# Fitting a minibinder to a helical surface of TsaB

How does a small protein cover a mostly nonpolar surface while accommodating the charged groups around it? Burying hydrocarbon is favorable when the shapes match, but a polar group that loses its water needs a new partner. The site here poses this problem with helices that display leucine, isoleucine, alanine and tryptophan alongside aspartate, lysine and arginine. It belongs to TsaB, the type 1 dimerization subunit of the tRNA (adenosine(37)-N6)-threonylcarbamoyltransferase complex, from the Patescibacteria group.

Target sequence: MILFINTSQTDLIQLKLIKNDEVVGQLESREEYKQSELLLGMIDKIIKNQRLKIKDLKLVAIVSGPGAFSALRLGVATANALAWSLKIPIIEVKTSEAEDDETLLKALKEKVFNHQSSSNNHQSSVIIPKYGKEPNITESKK

Starting minibinder, 63 residues: SREEELRAAAKAAKEFIKKIPDDPAAQDAFIGAGAIVIAGGEDLEVILKIKERLREKVKEEMQ

Modelled complex:
């Protein structure tokens, strides 16, 4: 079971539970200034809605950007704490990869496969990522 | 035990908070996520109580 977290905009909390390449649960909030108040309860709710326990999670996927910096940091901090506490991997997802379920599921399948190939026991991605200075400006085309 | 989990989580949260001292909302989210894990499926009222206990232990660790 993968927990997906997207807080890339100041009004957005988007959570999804993914099992066997399918979105099996989702919650979304579009309330400005409420992300820090709502995120904990929404994570608890999406897990309970599927009649799961938090320890049933096997991976955390977190949107790392681009997006509103302060909002992204909230989601990243939460994802890091979950992954660290559960001792499970964390992977990054770009905002563009989270636009719809098909794109997201395709990106996650590739990233999970690559993660397994590089070994689960030595990747820094399971450590709390320090959101610091980005070394490059995001530049694919333009 | 839950007390051992709280102590371990408080130490981890202390290290995280030191890395982002300017972001209290992110610090609070980290503590909340730790509380969910410690609660192990308890209801939200219990999660919130554990979150406050964890916050207190983090404060003690930072002294």
């Amino acid at each position: 079971m993968i927990l997906f977290i997207n807080t890339s905009q100041t009004d957005l909390i988007q959570l999804k539970l993914i099992k066997n390449d399918e979105v099996v649960g989702q919650l979304e909030s579009r309330e400005e200034y409420k992300q820090s108040e709502l995120l904990l309860g929404m994570i608890d709710k999406i897990i309970k809605n599927q009649r799961l326990k938090i320890k049933d999670l096997k991976l955390v996927a977190i949107v790392s950007g681009p997006g509103a910096f302060s909002a992204l940091r909230l989601g990243v901090a939460t994802a890091n704490a979950l992954a660290w506490s559960l001792k499970i991997p964390i992977i990054e997802v770009k905002t563009s990869e989270a636009e719809d379920d098909e794109t997201l599921l395709k990106a996650l399948k590739e990233k999970v496969f690559n993660h397994q190939s590089s070994s689960n026991n030595h990747q820094s991605s399971v450590i709390i990522p320090k959101y610091g200075k980005e070394p490059n400006i995001t530049e694919s085309k333009k | 035990s839950r007390e051992e989990e709280l102590r371990a989580a408080a130490k981890a949260a202390k290290e995280f908070i030191k890395k982002i001292p300017d972001d209290p909302a992110a610090q609070d989210a980290f503590i909340g996520a730790g509380a969910i894990v410690i609660a192990g499926g308890e209801d939200l009222e219990v999660i919130l109580k554990i979150k406050e206990r964890l916050r207190e232990k983090v404060k003690e660790e930072m002294q």

Every structure and every effect on binding described here comes from computation, not experiment.

In the starting model, binder helix 2 lays Ala29, Phe30, Ala33, Ile36 and Val37 across the site. From helix 1, Ala12 meets target Trp84, and Phe16 meets target Ala77 and Ile128. Ile47 of helix 3 rests on target Leu40 and Asp44. In the binder's loops, Asp23 forms a salt bridge with target Arg73, and Glu42 makes a backbone hydrogen bond to target Lys48.

Each trial mutates the parent sequence, meaning the best binder so far, and is compared with it.

## 1. A33L/G41Y

The A33L/G41Y variant is predicted to be a weaker binder than the parent sequence. Binder Ala33, in helix 2, sits against target Thr78, Ala81 and Leu82, while the binder's loop residue Gly41 grazes target Lys48. The variant cannot be placed reliably on the target. Leucine may crowd a space suited to a methyl group, or the loop may need glycine's flexibility, but the effects cannot be separated.

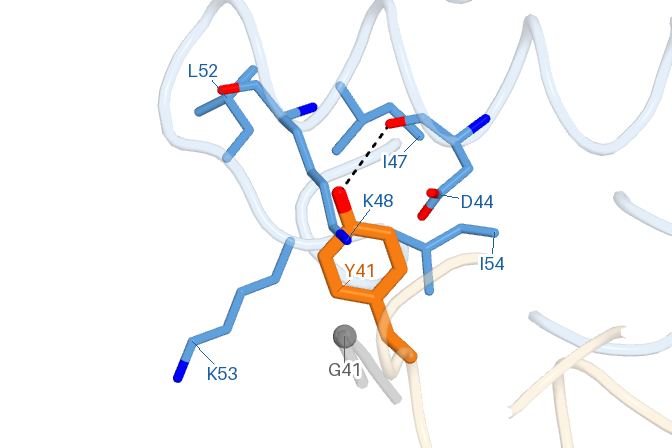
G41Y, with the old residue in gray, the new side chain in orange, and target residues including Asp44, Lys48 and Lys53 in blue. Throughout, dashed lines are the polar contacts of just the one model drawn; only those that persist from model to model count as bonds in the text.

## 2. L44K

With L44K, the binder is expected to bind less tightly. Leu44, in binder helix 3, makes only glancing contact with target Gly41, Asp44 and Lys48, and the lysine variant has no dependable binding geometry. Such light contacts do not explain the loss, although a nearby aspartate evidently does not guarantee that a positive charge will help.

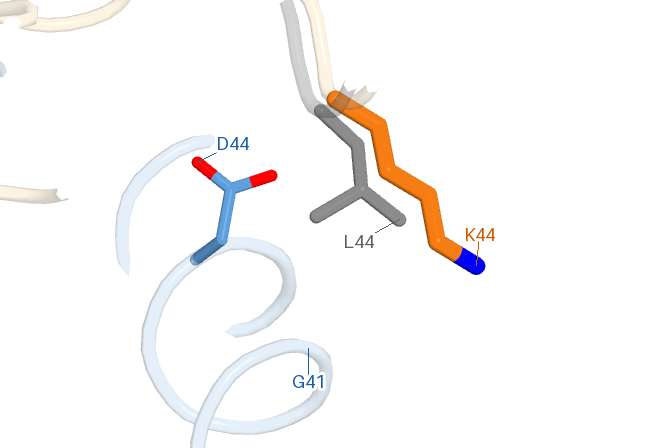
L44K, overlaid on the parent's pose, beside target Gly41 and Asp44.

## 3. K19F/K51A

The computed effect of K19F/K51A on binding is unfavorable. Lys19 in binder helix 1 has no persistent target partner, and Lys51 in binder helix 3 only brushes target Leu40. The variant's placement is uncertain, and the old contacts offer no clear cause.

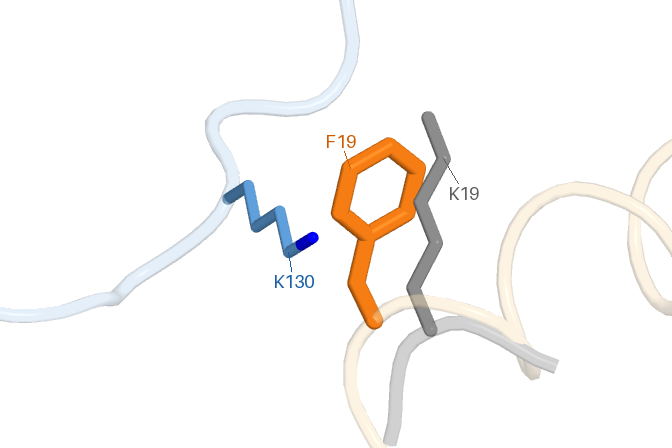
K19F, overlaid on the parent's pose, with target Lys130.

## 4. F16Y/A29G

Against TsaB, F16Y/A29G is modelled as about as good a binder as the parent sequence. Binder Tyr16 keeps the phenylalanine's contact with target Ala77 and exchanges target Ile128 for Asn80 and Val126. At binder position 29, losing the methyl group removes packing against target Leu74, but glycine makes a backbone hydrogen bond to target Thr78. These exchanges may roughly balance, and neither mutation is kept.

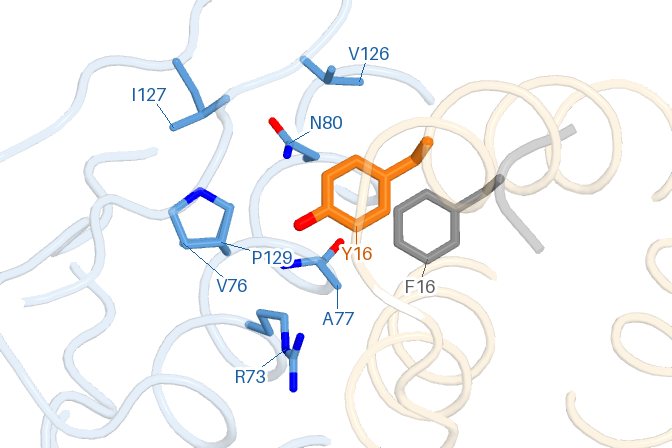
F16Y among target residues including Ala77, Asn80 and Val126.

## 5. A12V/L44E

The A12V/L44E variant is a weaker predicted binder than the parent sequence. Binder Ala12 lies against target Trp84, and binder Leu44 lies near target Asp44. No trustworthy complex emerges after mutation. Valine is bulkier than alanine and less suited to a helix, while glutamate could repel the aspartate, so either might be responsible.

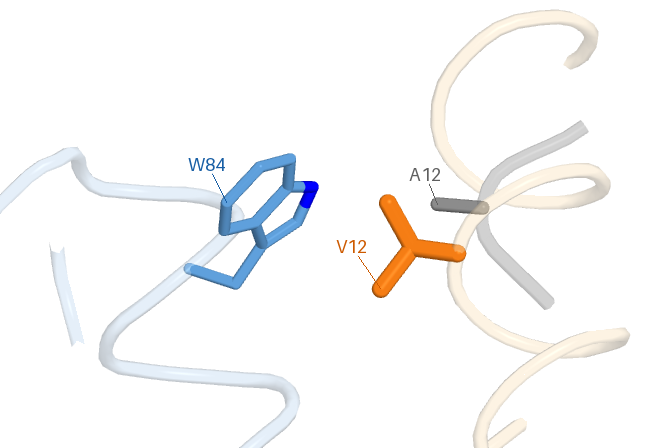
A12V next to target Trp84.

## 6. A29I

With A29I, binding is expected to weaken. The methyl group of binder Ala29 rests on target Leu74, whereas the isoleucine variant finds no well-defined position. Since glycine is tolerated here in the company of F16Y, a reasonable inference is that this part of helix 2 runs too close to the target for a large, branched side chain.

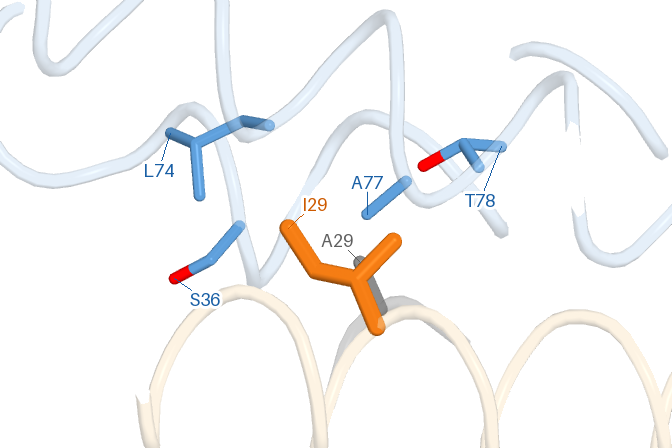
A29I with target Ser36, Leu74, Ala77 and Thr78.

## 7. G32I

For G32I, the prediction for binding is unfavorable. Gly32, in binder helix 2, just reaches target Leu40. Isoleucine could in principle add nonpolar contact and stabilize the helix, yet the model cannot settle on a bound arrangement. The glycine may provide clearance that lets its neighbors approach the target.

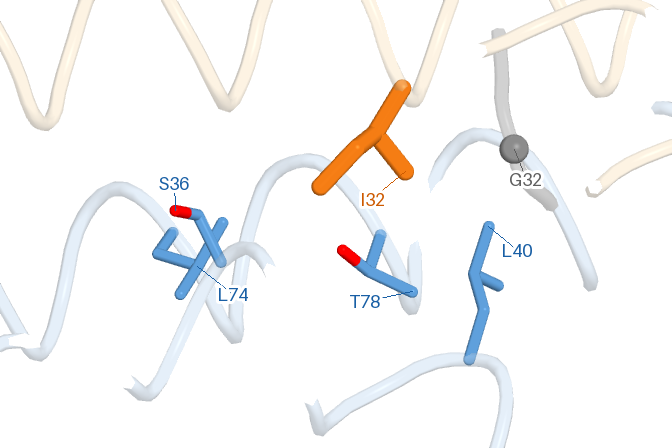
G32I with target Ser36, Leu40, Leu74 and Thr78.

## 8. A33S

Toward this target, A33S is computed to be a worse binder than the parent sequence. Binder Ala33 nestles among target Thr78, Ala81 and Leu82, and the serine variant yields no reliable complex. Serine adds little bulk, so the likelier costs are a hydroxyl buried in largely nonpolar surroundings and a lower tendency to form a helix.

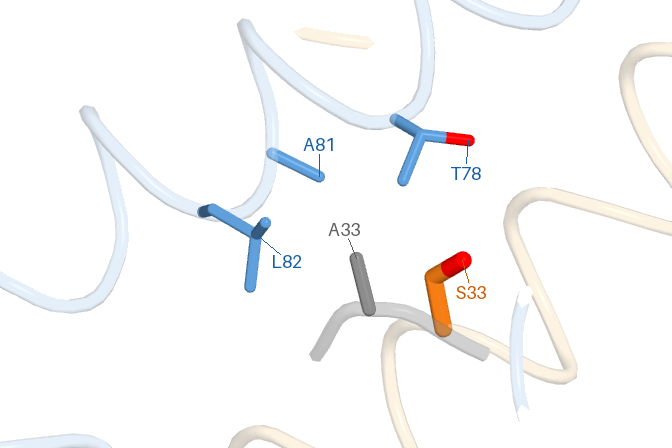
A33S, overlaid on the parent's pose, with target Thr78, Ala81 and Leu82.

## 9. I36Y

The I36Y variant is predicted to be a stronger binder than the parent sequence. In binder helix 2, Ile36 contacts target Leu40, Ile43 and Ile54. Tyrosine retains Leu40 and Ile54, gives up Ile43, and both touches and hydrogen bonds to target Asp44.

A nonpolar ring with a polar tip plausibly suits this boundary between hydrocarbon and charge. The gain comes even though binder Ala33 loses target Ala81, and binder Ile47 loses target Leu40 and Asp44. I36Y enters the parent sequence.

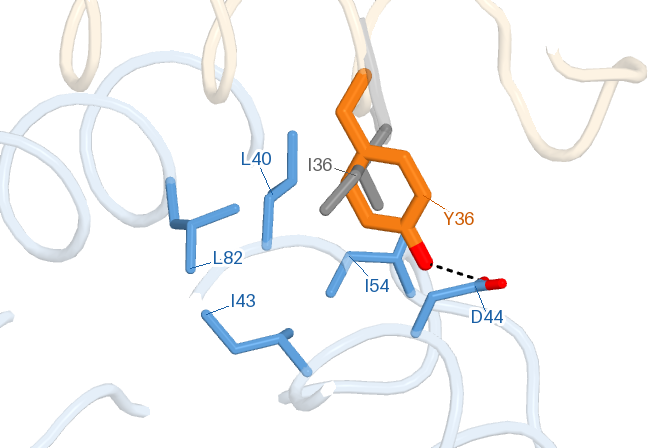
I36Y with target Leu40, Ile43, Asp44, Ile54 and Leu82.

## 10. A12Y/V37M

With A12Y/V37M, the binder is expected to hold the target less tightly. Binder Tyr12 still meets target Trp84, as alanine does. Binder Met37 keeps valine's contacts with target Ser85 and Leu86 but trades Leu82 for Ile54. The binder also moves, bringing its Leu44 against target Gly41. The larger side chains may be displacing a good fit, though neither is tested alone.

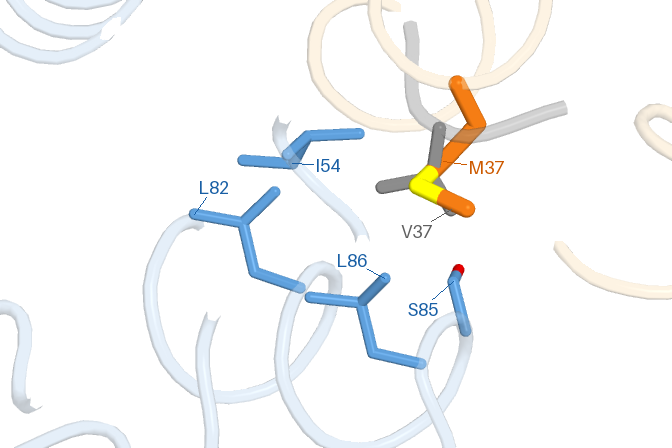
V37M with target Ile54, Leu82, Ser85 and Leu86.

## 11. A8R/A26W

The modelled effect of A8R/A26W on binding is unfavorable. In binder helix 1, Ala8 touches target Trp84, while arginine finds no lasting partner. In binder helix 2, Ala26 touches target Arg73, while tryptophan reaches target Val76, Ala77, Asn80 and Val126.

The binder repositions: its Phe16 and Phe30 gain target Trp84, its Ala29 gains target Ala77, and its Ala33 loses target Thr78. New contacts need not mean improvement, perhaps because they come at the expense of close packing elsewhere.

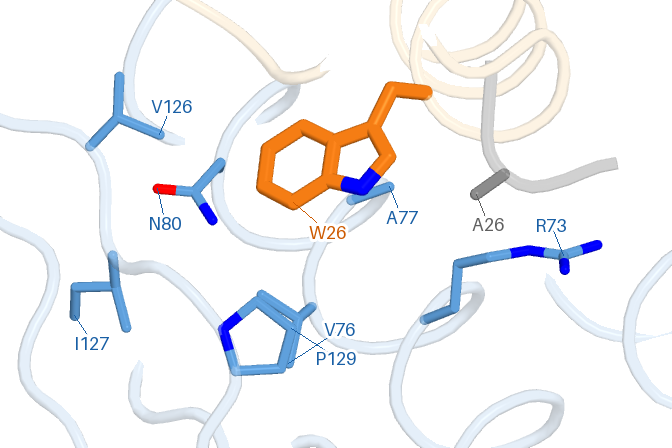
A26W among target residues including Arg73, Val76, Ala77, Asn80 and Val126.

## 12. I20Y/G34L

Against TsaB, I20Y/G34L is predicted to be a far better binder than the parent sequence. The binder's loop residue Ile20 only skims target Arg73, whereas tyrosine lies against target Val126. In binder helix 2, Gly34 scarcely reaches target Ala81 and Ser85, whereas leucine settles onto target Ala81 and Trp84.

Leucine probably fills vacant space beside the indole ring, and it also favors a helix more than glycine does. Binder Gly41 additionally gains a backbone hydrogen bond to target Lys48. The credit belongs to the pair, and both mutations are carried forward.

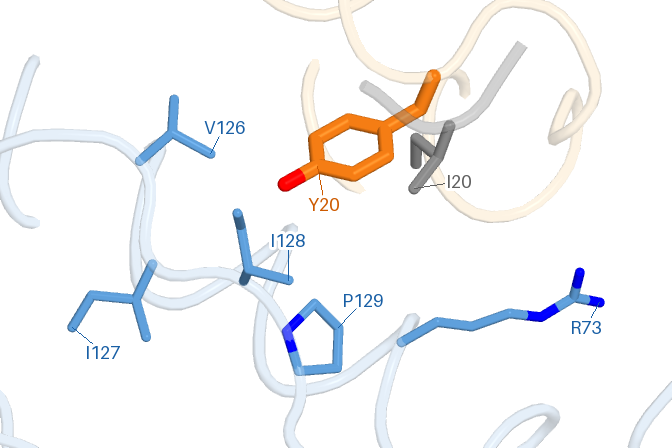
I20Y with target Arg73 and Val126 through Pro129.

## 13. K19T/Y36L

The K19T/Y36L variant is computed to bind more strongly than the parent sequence. Binder Lys19 grazes target Val126, and threonine makes no consistent contact. Binder Leu36 keeps tyrosine's packing with target Leu40, Asp44 and Ile54 and recovers Ile43. The hydrogen bond to target Asp44 disappears, as does the one from binder Gly41 to target Lys48.

Tyrosine's hydrogen bond thus appears dispensable, and nonpolar shape may matter more here, although Thr19 could also contribute. Both mutations join the parent sequence.

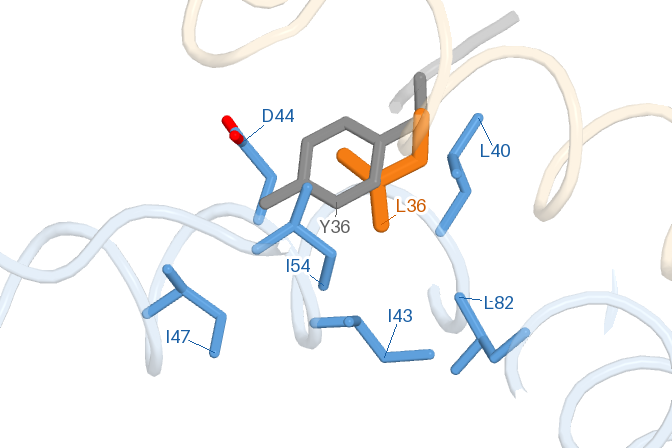
Y36L among target residues including Leu40, Ile43, Asp44 and Ile54.

## 14. Y20L/F30G

With Y20L/F30G, looser binding is expected. Binder Tyr20 has no stable target contact in the current parent, and neither does its replacement. Binder Phe30 covers target Ala77, Asn80 and Ala81, but glycine hardly reaches the alanines. The binder shifts, and its Phe16 leaves target Ala77 for Asn80, Ala81 and Trp84. Removing the ring probably leaves a gap, though Y20L may share the blame.

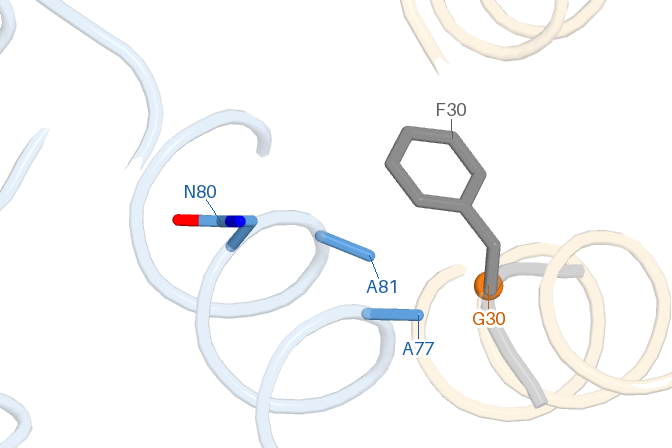
F30G with target Ala77, Asn80 and Ala81.

## 15. F30L

For F30L, the predicted effect on binding is unfavorable. Leucine keeps target Ala77 but loses the ring's contacts with Asn80 and Ala81. Binder Phe16 again moves from target Ala77 to Asn80, Ala81 and Trp84. This single mutation suggests that hydrophobicity alone is insufficient: the target's small alanines seem to leave room for a broad, flat side chain.

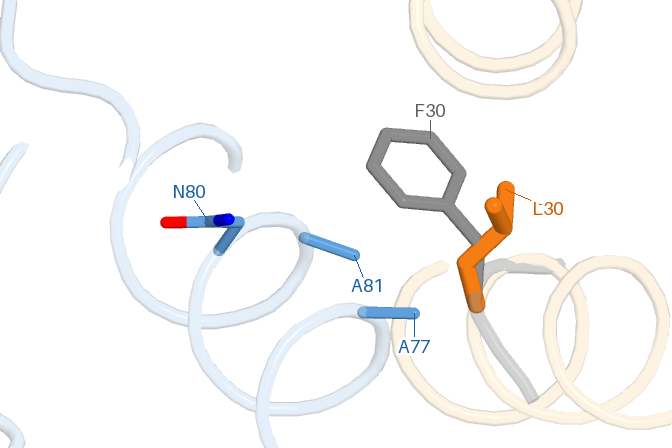
F30L beside target Ala77, Asn80 and Ala81.

## 16. F30D

Toward the target, F30D is modelled as a far worse binder than the parent sequence. Of the ring's target partners, aspartate retains only Ala77. Binder Phe16 trades target Ala77 for Ala81 and Trp84, and binder Tyr20 gains target Arg73. Leucine at position 30 keeps the same contact at a smaller cost, so the extra penalty plausibly comes from stripping water from a carboxylate that has no compensating partner.

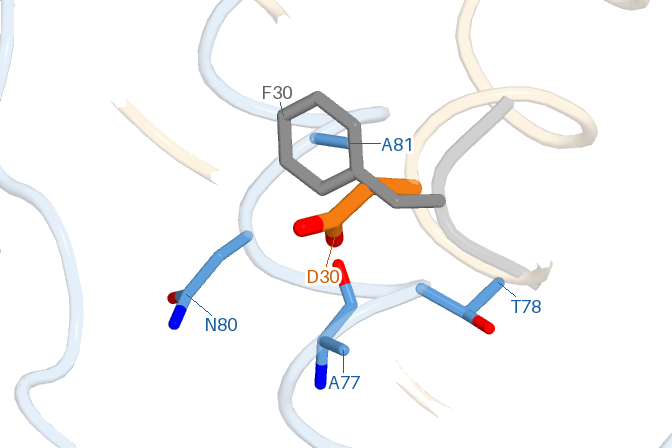
F30D with target Ala77, Thr78, Asn80 and Ala81.

## 17. Y20F/G41L

The Y20F/G41L variant is predicted to bind more weakly than the parent sequence. Unlike the unengaged tyrosine, binder Phe20 contacts target Arg73, Ile128 and Pro129. Binder Leu41 meets target Lys53, replacing glycine's light touch on Lys48, and binder Ala26 gains target Arg73. These additions do not explain the loss. The loop may prefer glycine at position 41, which would also fit trial 1, but neither trial isolates it.

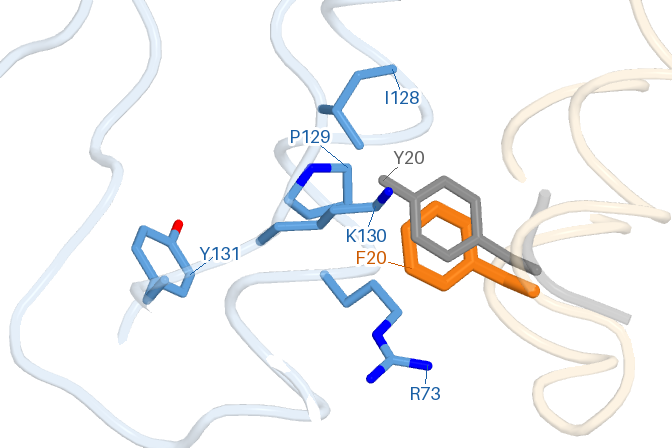
Y20F with target Arg73 and Ile128 through Tyr131.

## 18. L34R

With L34R, the binder is expected to bind far less tightly. Binder Leu34 lies on target Ala81 and Trp84, whereas arginine touches and hydrogen bonds to target Ser85. Binder Phe30 also loses target Ala77 and Asn80. The new polar interaction apparently cannot repay the nonpolar packing lost here and the disturbance one helical turn away.

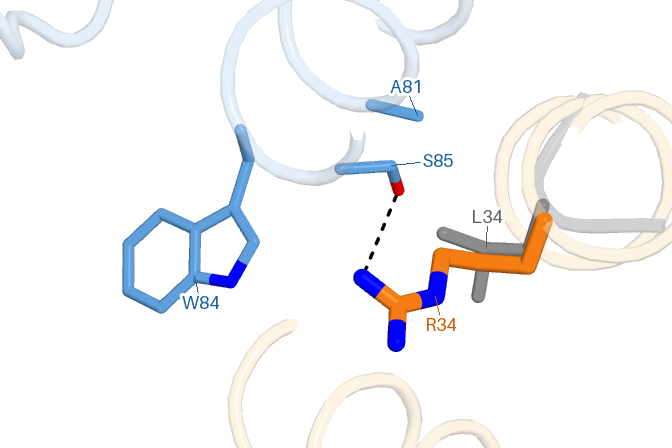
L34R with target Ala81, Trp84 and Ser85.

## What this target wants from a binder

The best design in the series is that of trial 13. It differs from the start by K19T/I20Y/G34L/I36L, has a confidently modelled interface, and is predicted to bind far better.

Final sequence: SREEELRAAAKAAKEFIKTYPDDPAAQDAFIGALALVIAGGEDLEVILKIKERLREKVKEEMQ

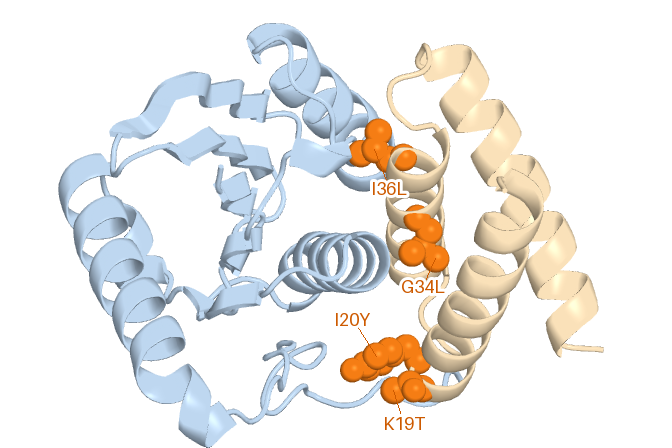
The final complex, with the target in pale blue, the binder in pale orange, and side chains that differ from the start as orange spheres.

The predictions favor a nonpolar face on binder helix 2, with side chain size matched to each position. They prefer phenylalanine at 30, over target Ala77, Asn80 and Ala81, and leucine at 34, against target Ala81 and Trp84. At binder position 36, facing target Leu40, Ile43, Asp44 and Ile54, tyrosine outranks isoleucine, and leucine together with Thr19 does better still. Between these large groups, the favored binder residues are small: Ala29, Gly32 and Ala33.

Around this center, the best model keeps binder Val37 on target Ser85 and Leu86, binder Ala12 on target Trp84, binder Phe16 on target Ala77, and binder Ile47 on target Asp44. The binder's loops supply the polar links, from Asp23 to target Arg73 and from Glu42 to target Lys48.

The predictions argue most strongly against the charged residues tried in the binder's nonpolar face, aspartate at 30 and arginine at 34. They also disfavor isoleucine's bulk at 29 or 32, a hydroxyl at 33, and lysine at 44. Enlarging binder positions 8, 12, 26, 37 or 41 looks unpromising, although that evidence comes only from paired mutations. Overall, the models favor close nonpolar fit over simply adding contacts or hydrogen bonds.